Mutating a minibinder against an oxidoreductase

The target is an oxidoreductase from Gammaproteobacteria, possibly a single domain of it: MKGAMEVLTRYQAKELGGRGISVNIIAPGAIETNFGGGEVRDNAEVNRHIAAQTALGRVGLPDDIGDAIAALLSDELAWMNAQRVEVSGGMFL

The starting binder is: QKLIEKLFKLLEKLSKEFAVIIKDLQKEKDPKKRKELLEKIKEKAKQIVEVQGNIAKAVGFQDPNGGPAHIVIQFGPPDGEPFVNVHFEFLNQ

In silico complex, binder last:
Amino acid sequence: MKGAMEVLTRYQAKELGGRGISVNIIAPGAIETNFGGGEVRDNAEVNRHIAAQTALGRVGLPDDIGDAIAALLSDELAWMNAQRVEVSGGMFL
Amino acid sequence: QKLIEKLFKLLEKLSKEFAVIIKDLQKEKDPKKRKELLEKIKEKAKQIVEVQGNIAKAVGFQDPNGGPAHIVIQFGPPDGEPFVNVHFEFLNQ
Repeated sequence: MKGAMEVLTRYQAKELGGRGISVNIIAPGAIETNFGGGEVRDNAEVNRHIAAQTALGRVGLPDDIGDAIAALLSDELAWMNAQRVEVSGGMFL
Repeated sequence: QKLIEKLFKLLEKLSKEFAVIIKDLQKEKDPKKRKELLEKIKEKAKQIVEVQGNIAKAVGFQDPNGGPAHIVIQFGPPDGEPFVNVHFEFLNQ
């Protein structure tokens, strides 16, 4: 699955490159959300398991992904193209 | 209406709003206004990631390696014709 998305991204980037359009993917890791209206978050035991298997030692938050997307769209990364960027804190290495 | 249908409709609405903000960023040259737009992008992306995670939980999909969706961003060049396309590819549902 991961490899298939990378191949598709490269084909799209090649097809659209003549128009100057970049194609990139953000692939989030496990993200804690406010499922059920915010009173119940992810199971604490599941969160501890994911945190233990993550190099940065915690489950991700929506803010972590939002920051990555904003960085991707900044002028500093304008030459980045055809990339699949995992934003997971180093999960399951 | 079912919870899942409401979540997909919300995702669609947020995605349209997101694309508008990114299109505004593509055209904006003032560094201060660009910074403000990037902050709006962060906040909107946070909302979108929350909804994506809630959809995954509502359908019973629990992937310890991450959420069910990749965020694909096709983004036009700063000096070219405006082009923004952002869509969410759910992994093989």

Every structure and binding outcome here is computed, not measured.

1. Q: How does L38I/N54D/Q74P/E89L rate against the template, the best design so far and here the starting binder? A: Very harmful, most likely. The template's L38, N54 and Q74 rest on the target's A70, F35 and V23, while its E89 makes no lasting contact. The mutant has no reliable pose. Proline removes a backbone NH and could disrupt the binder's first strand, but no single mutation can be blamed yet.

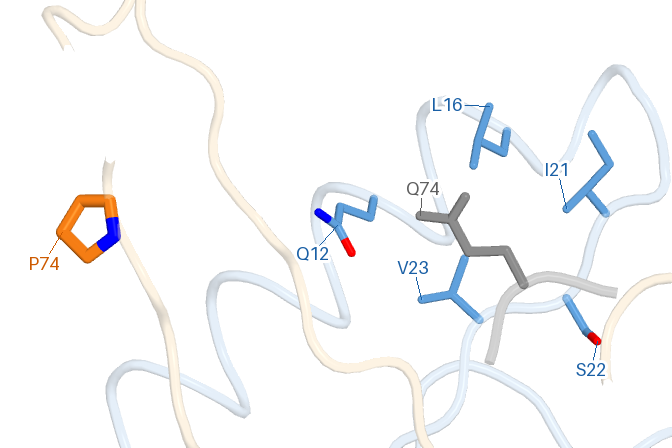
Q74P, overlaid on the template's pose near the target's Q12, S22 and V23, with the old side chain gray, the new one orange and target residues blue. These views use one predicted model apiece and draw its polar contacts as dashes; a bond that most other predictions lack is treated as absent in the text.

2. Q: Does P77F bring stronger predicted binding than the template? A: No, it weakens sharply. The binder's P77 sits in a loop just after the first strand, against the target's G20. With phenylalanine there, no convincing complex forms. Proline's compact, rigid ring may shape this turn.

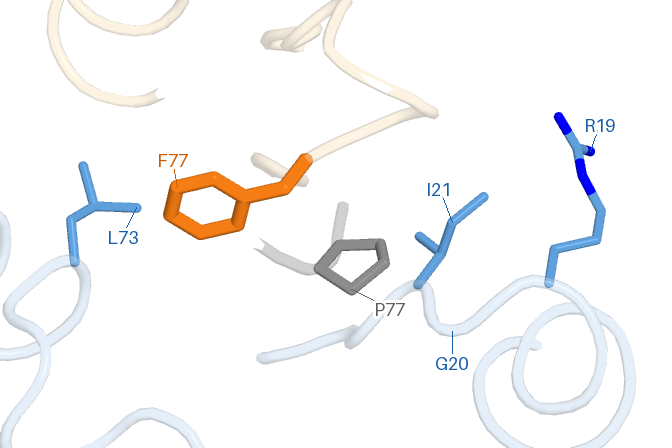
P77F, overlaid on the template's pose beside the target's R19, G20 and I21.

3. Q: If we make L38I alone, do we lose predicted affinity? A: Yes, it falls steeply. L38, on the binder's second helix, leans on the target's A70, and the mutant cannot be placed with confidence. Isoleucine branches closer to the backbone, which may spoil the fit. This mutation alone could account for the first mutant's result.

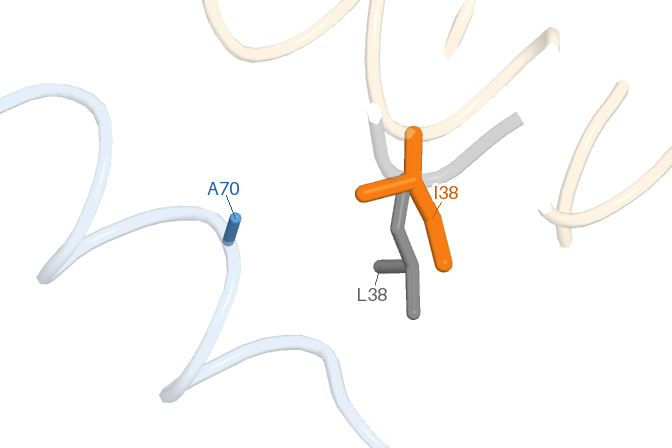
L38I next to the target's A70.

4. Q: What is the expected outcome of I22Y/I71V/I73M/P77D? A: Likely much impaired. The binder's Y22 keeps the contact with the target's L73, but the pose shifts. The binder's I71 and I73 made backbone hydrogen bonds with the target's I26 and N24; now M73 pairs with I26, and V71 only grazes it. The binder's D77 meets the target's I21 instead of G20, and its F75 loses backbone pairing with the target's S22. The strand seems to have slipped out of register.

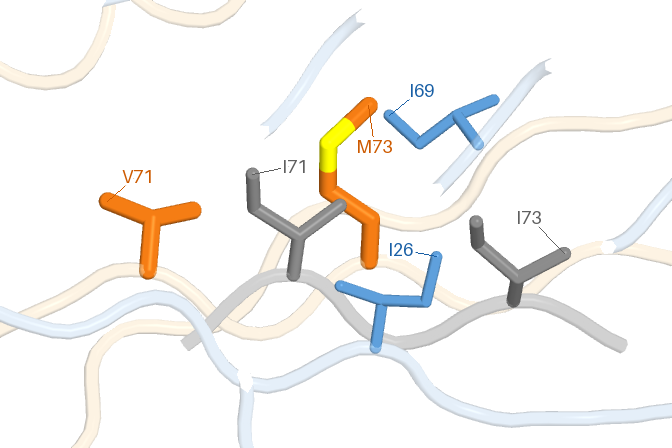
I73M and I71V near the target's I26 and I69, with the template overlaid on the mutant's pose.

5. Q: How does I71L rate as a change to binding? A: Strongly harmful, by prediction. Like isoleucine, leucine at this binder strand position pairs with the backbone of the target's I26 and lies against its I69, so the contacts do not explain the loss. Isoleucine's greater preference for strands may matter.

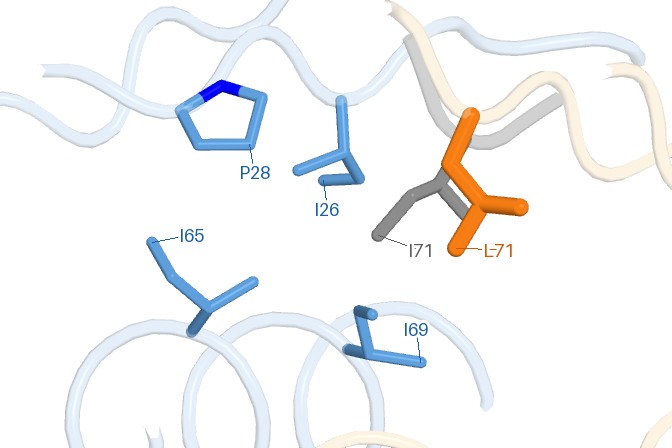
I71L among the target's I26, P28, I65 and I69.

6. Q: Does R34F strengthen modelled binding? A: No, it is far weaker. R34, on the binder's second helix, forms a salt bridge with the target's D75. Phenylalanine has no charge to offer that carboxylate, and the mutant finds no dependable pose.

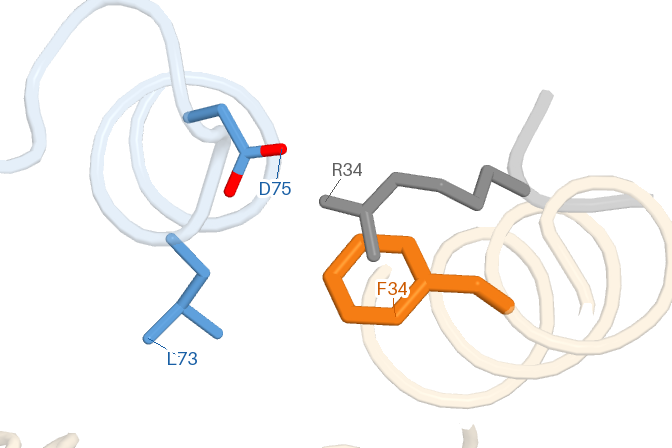
R34F near the target's L73 and D75.

7. Q: If we make K42L/K46F/I73V/L91I, do we give up computed affinity? A: Yes, a great deal. The binder's K42 lies on the target's G66 and D67, and its K46 forms a salt bridge with the target's D63. Its I73 covers the target's I69, while its L91 has no stable contact. The mutant's placement is uncertain. Putting greasy residues against an acidic patch is a plausible cause, though not an isolated one.

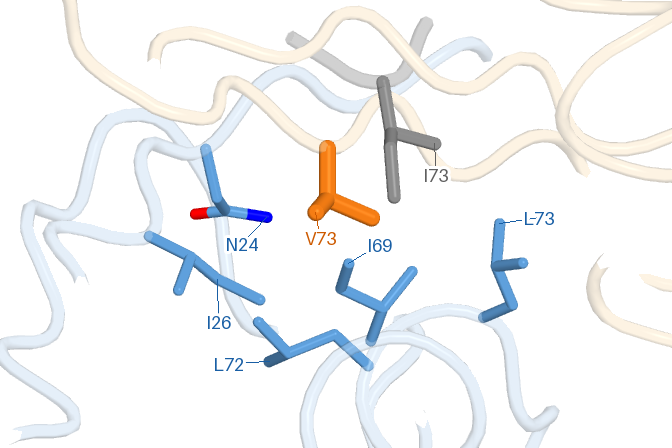
I73V among the target's N24, I26, I69, L72 and L73.

8. Q: What should we expect from P77L? A: Binding is likely far below the template's. Leucine replaces the binder proline beside the target's G20 and, like phenylalanine, leaves no trustworthy pose. A smaller hydrophobic side chain does not help, suggesting that the loop needs proline's geometry.

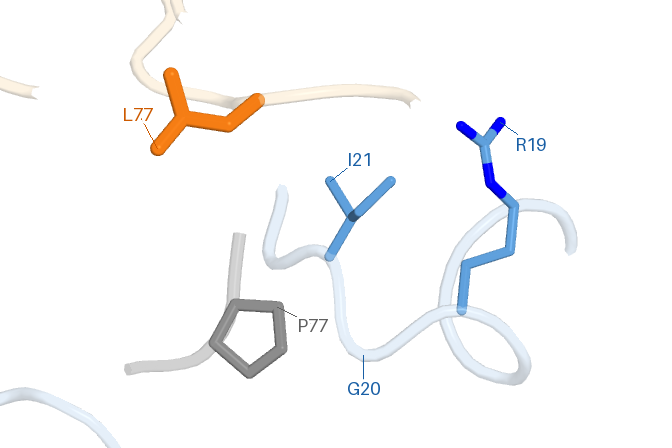
P77L, overlaid on the template's pose by the target's R19, G20 and I21.

9. Q: How would you rate I41L? A: Most likely very damaging. I41, on the binder's second helix, presses against the target's L73, and the mutant has no well-defined binding mode. The swap preserves size and hydrophobicity, so shape probably matters here.

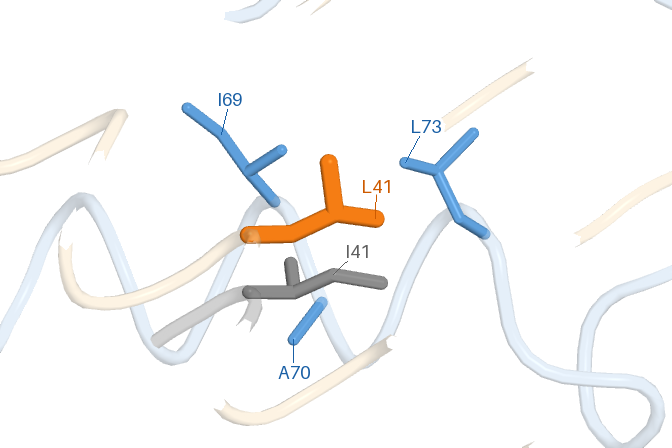
I41L facing the target's I69, A70 and L73.

10. Q: Does L25Q/L38R/K57L/A58I bring stronger predicted binding? A: No, it weakens greatly. The binder's R38 still reaches the target's A70, its Q25 still only brushes the target's L73, and its I58, like the alanine before it, has no lasting contact. Its L57 gives up the target's F35 and just skims T33. The pose shifts, and the binder's I71 leaves the target's I69. Polar side chains may suit the hydrophobic patch around the target's L73 poorly, but the effects cannot be separated.

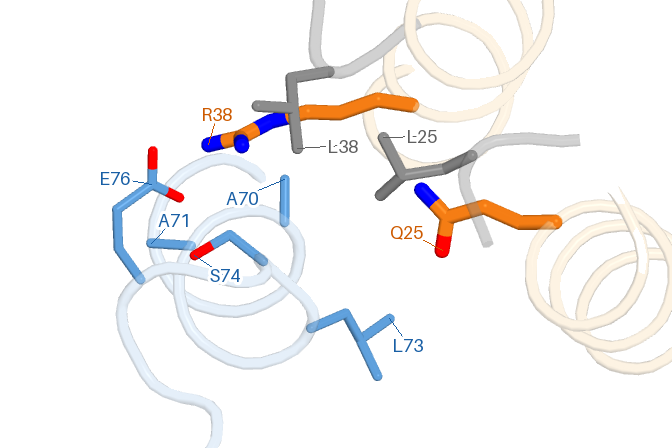
L38R and L25Q near the target's A70, L73 and S74.

11. Q: If we make R34H, do we lose expected affinity? A: Yes, it drops heavily. The salt bridge to the target's D75 disappears with nothing in its place, and the binder's V49 loses the target's P62. Histidine is shorter than arginine and mostly uncharged. Together with R34F, this suggests a need for both reach and positive charge.

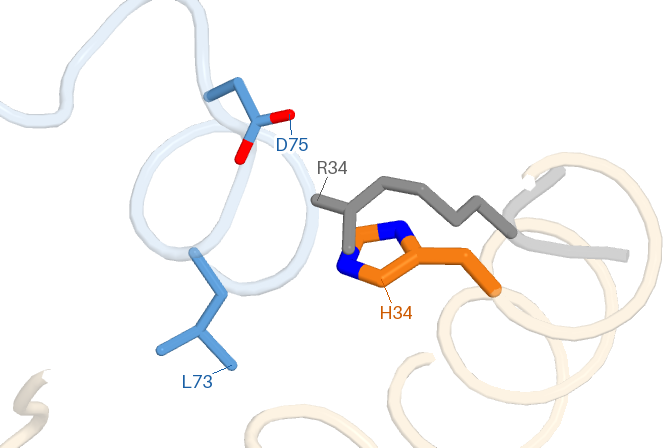
R34H beside the target's L73 and D75.

12. Q: What is the expected outcome of I4L/P64I/G67P/F75H? A: Likely improved, and this mutant becomes the template. Binder position 4 stays out of contact, while in the loop before the first strand, I64 begins to brush the target's A30. The binder's P67 settles on the target's P28 and I31, where glycine only grazed the surface, and may also stiffen the loop. The binder's H75 keeps the strand pairing and adds hydrogen bonds to the target's S22 and L72 backbone. Elsewhere, the binder's I22 loses the target's L73, and its H70 loses a hydrogen bond to the target's R84. No one mutation can yet take credit.

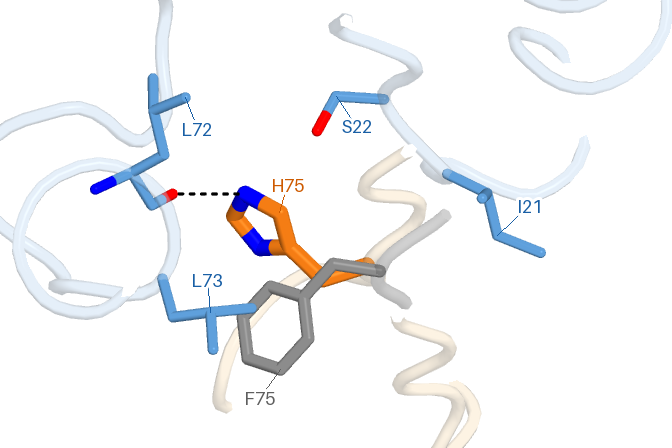
F75H among the target's I21, S22, L72 and L73.

13. Q: How does the reversal H75F rate? A: Beneficial, most likely, so it becomes the template, retaining I4L/P64I/G67P. Histidine's extra hydrogen bonds go, but the pairing with the target's S22 and the contact with its L73 remain. The binder's F18 and A45 gain the target's I69 and its I22 regains L73, though its I71 loses some packing. Phenylalanine seems to suit this hydrophobic patch better, so the previous gain probably came from the other mutations.

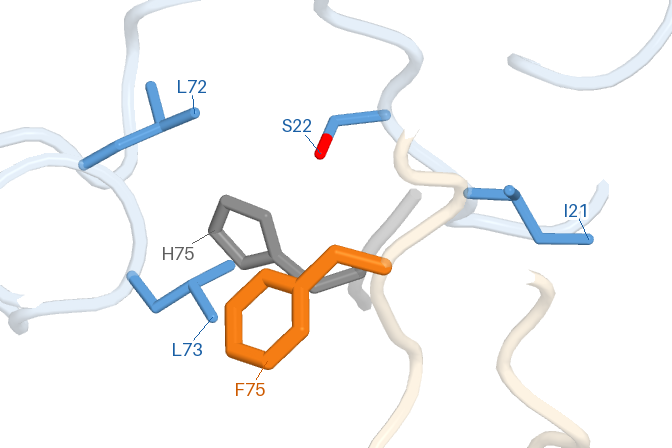
H75F among the target's I21, S22, L72 and L73.

14. Q: Does P68M give stronger modelled binding than this template? A: No, it is much weaker. Both residues at this binder loop position only skim the target's P28. Farther off, the binder's K42 trades the target's G66 and D67 for A70, and its H87 leaves the target's M5. The proline may work indirectly, by holding the loop in shape.

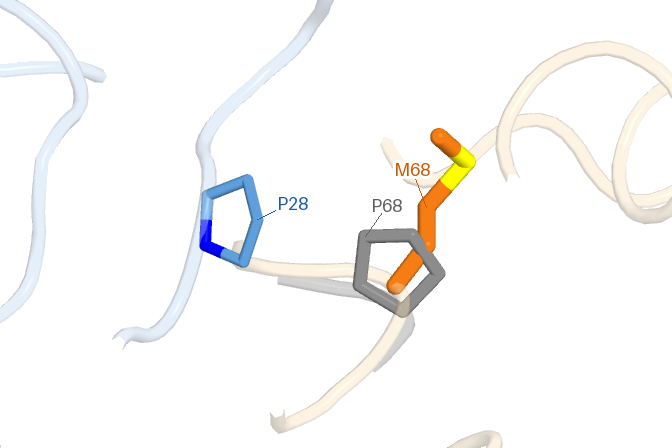
P68M near the target's P28.

15. Q: If we make K57N/I64P/P67G/V72I, do we lose predicted affinity? A: Yes, by a wide margin. The binder's N57 stays on the target's F35 but lacks lysine's hydrogen bond to its T33. Reverting binder positions 64 and 67 removes packing on the target's F92, A27, P28 and E86. On the binder's strand, I72 meets the target's M5 instead of I25. This fits a useful role for the loop residues, although the other mutations may contribute.

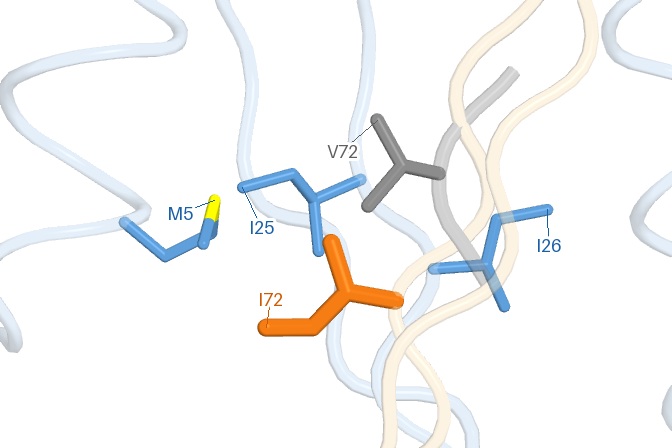
V72I near the target's M5, I25 and I26, with the template overlaid on the mutant's pose.

16. Q: What binding should we expect from E50P/D63F/P67K/H70R? A: Likely severely impaired. The binder's E50 hydrogen-bonds to the backbone of the target's N34, and its D63 and P67 rest on the target's A30 and P28. Its H70 packs on the target's I25 and A27 and hydrogen-bonds to R84. The mutant yields no credible pose. Proline could break the binder's helix, and the new arginine could repel the target's R84, but neither is tested alone.

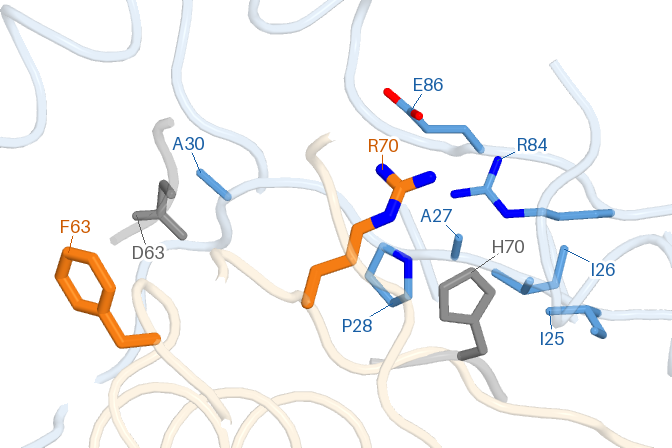
H70R and D63F, overlaid on the template's pose near the target's I25, A27, A30 and R84.

17. Q: How does L3Y/F18V/G53N/A58M rate? A: Very harmful, most likely. The binder's N53 gains a hydrogen bond to the backbone of the target's I31 and packs on its T33. However, the binder's V18 loses the target's I69, and its Y3 and M58 lose touch with the target's F35. Its E50 and H70 also lose their hydrogen bonds. The new contacts apparently cannot offset these losses.

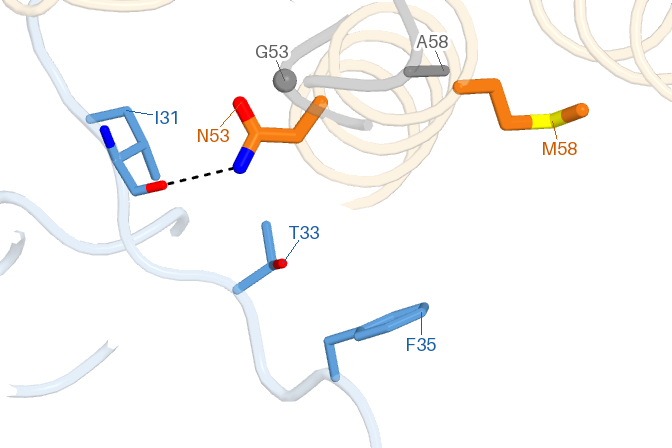
G53N and A58M near the target's I31, T33 and F35.

The best design is mutant 13, which carries I4L/P64I/G67P and is predicted to bind far better than the start: QKLLEKLFKLLEKLSKEFAVIIKDLQKEKDPKKRKELLEKIKEKAKQIVEVQGNIAKAVGFQDINGPPAHIVIQFGPPDGEPFVNVHFEFLNQ

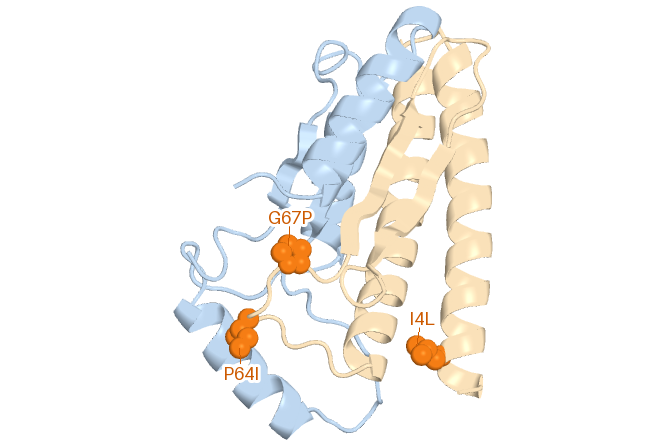
The final complex, with the target pale blue, the binder pale orange and side chains that differ from the start as orange spheres.

Against this target, the predictions favor a binder strand whose I71, I73 and F75 pair with the backbone of the target's I26, N24 and S22. They also favor closely fitted hydrophobic side chains, the binder's F18, I22, L38, I41 and F75, over the target's I69, A70 and L73. Long, positive side chains at binder positions 34, 42 and 46 meet the target's D75, D67 and D63, with the clearest evidence for R34. In the binder's loops, the predictions prefer proline at 68 and 77 and, tested only in groups, I64 and P67 against the target's F92 and P28.

They disfavor leucine-isoleucine swaps at binder positions 38, 41 and 71, replacing R34 or those prolines, and trading F75 for histidine, despite its extra hydrogen bonds.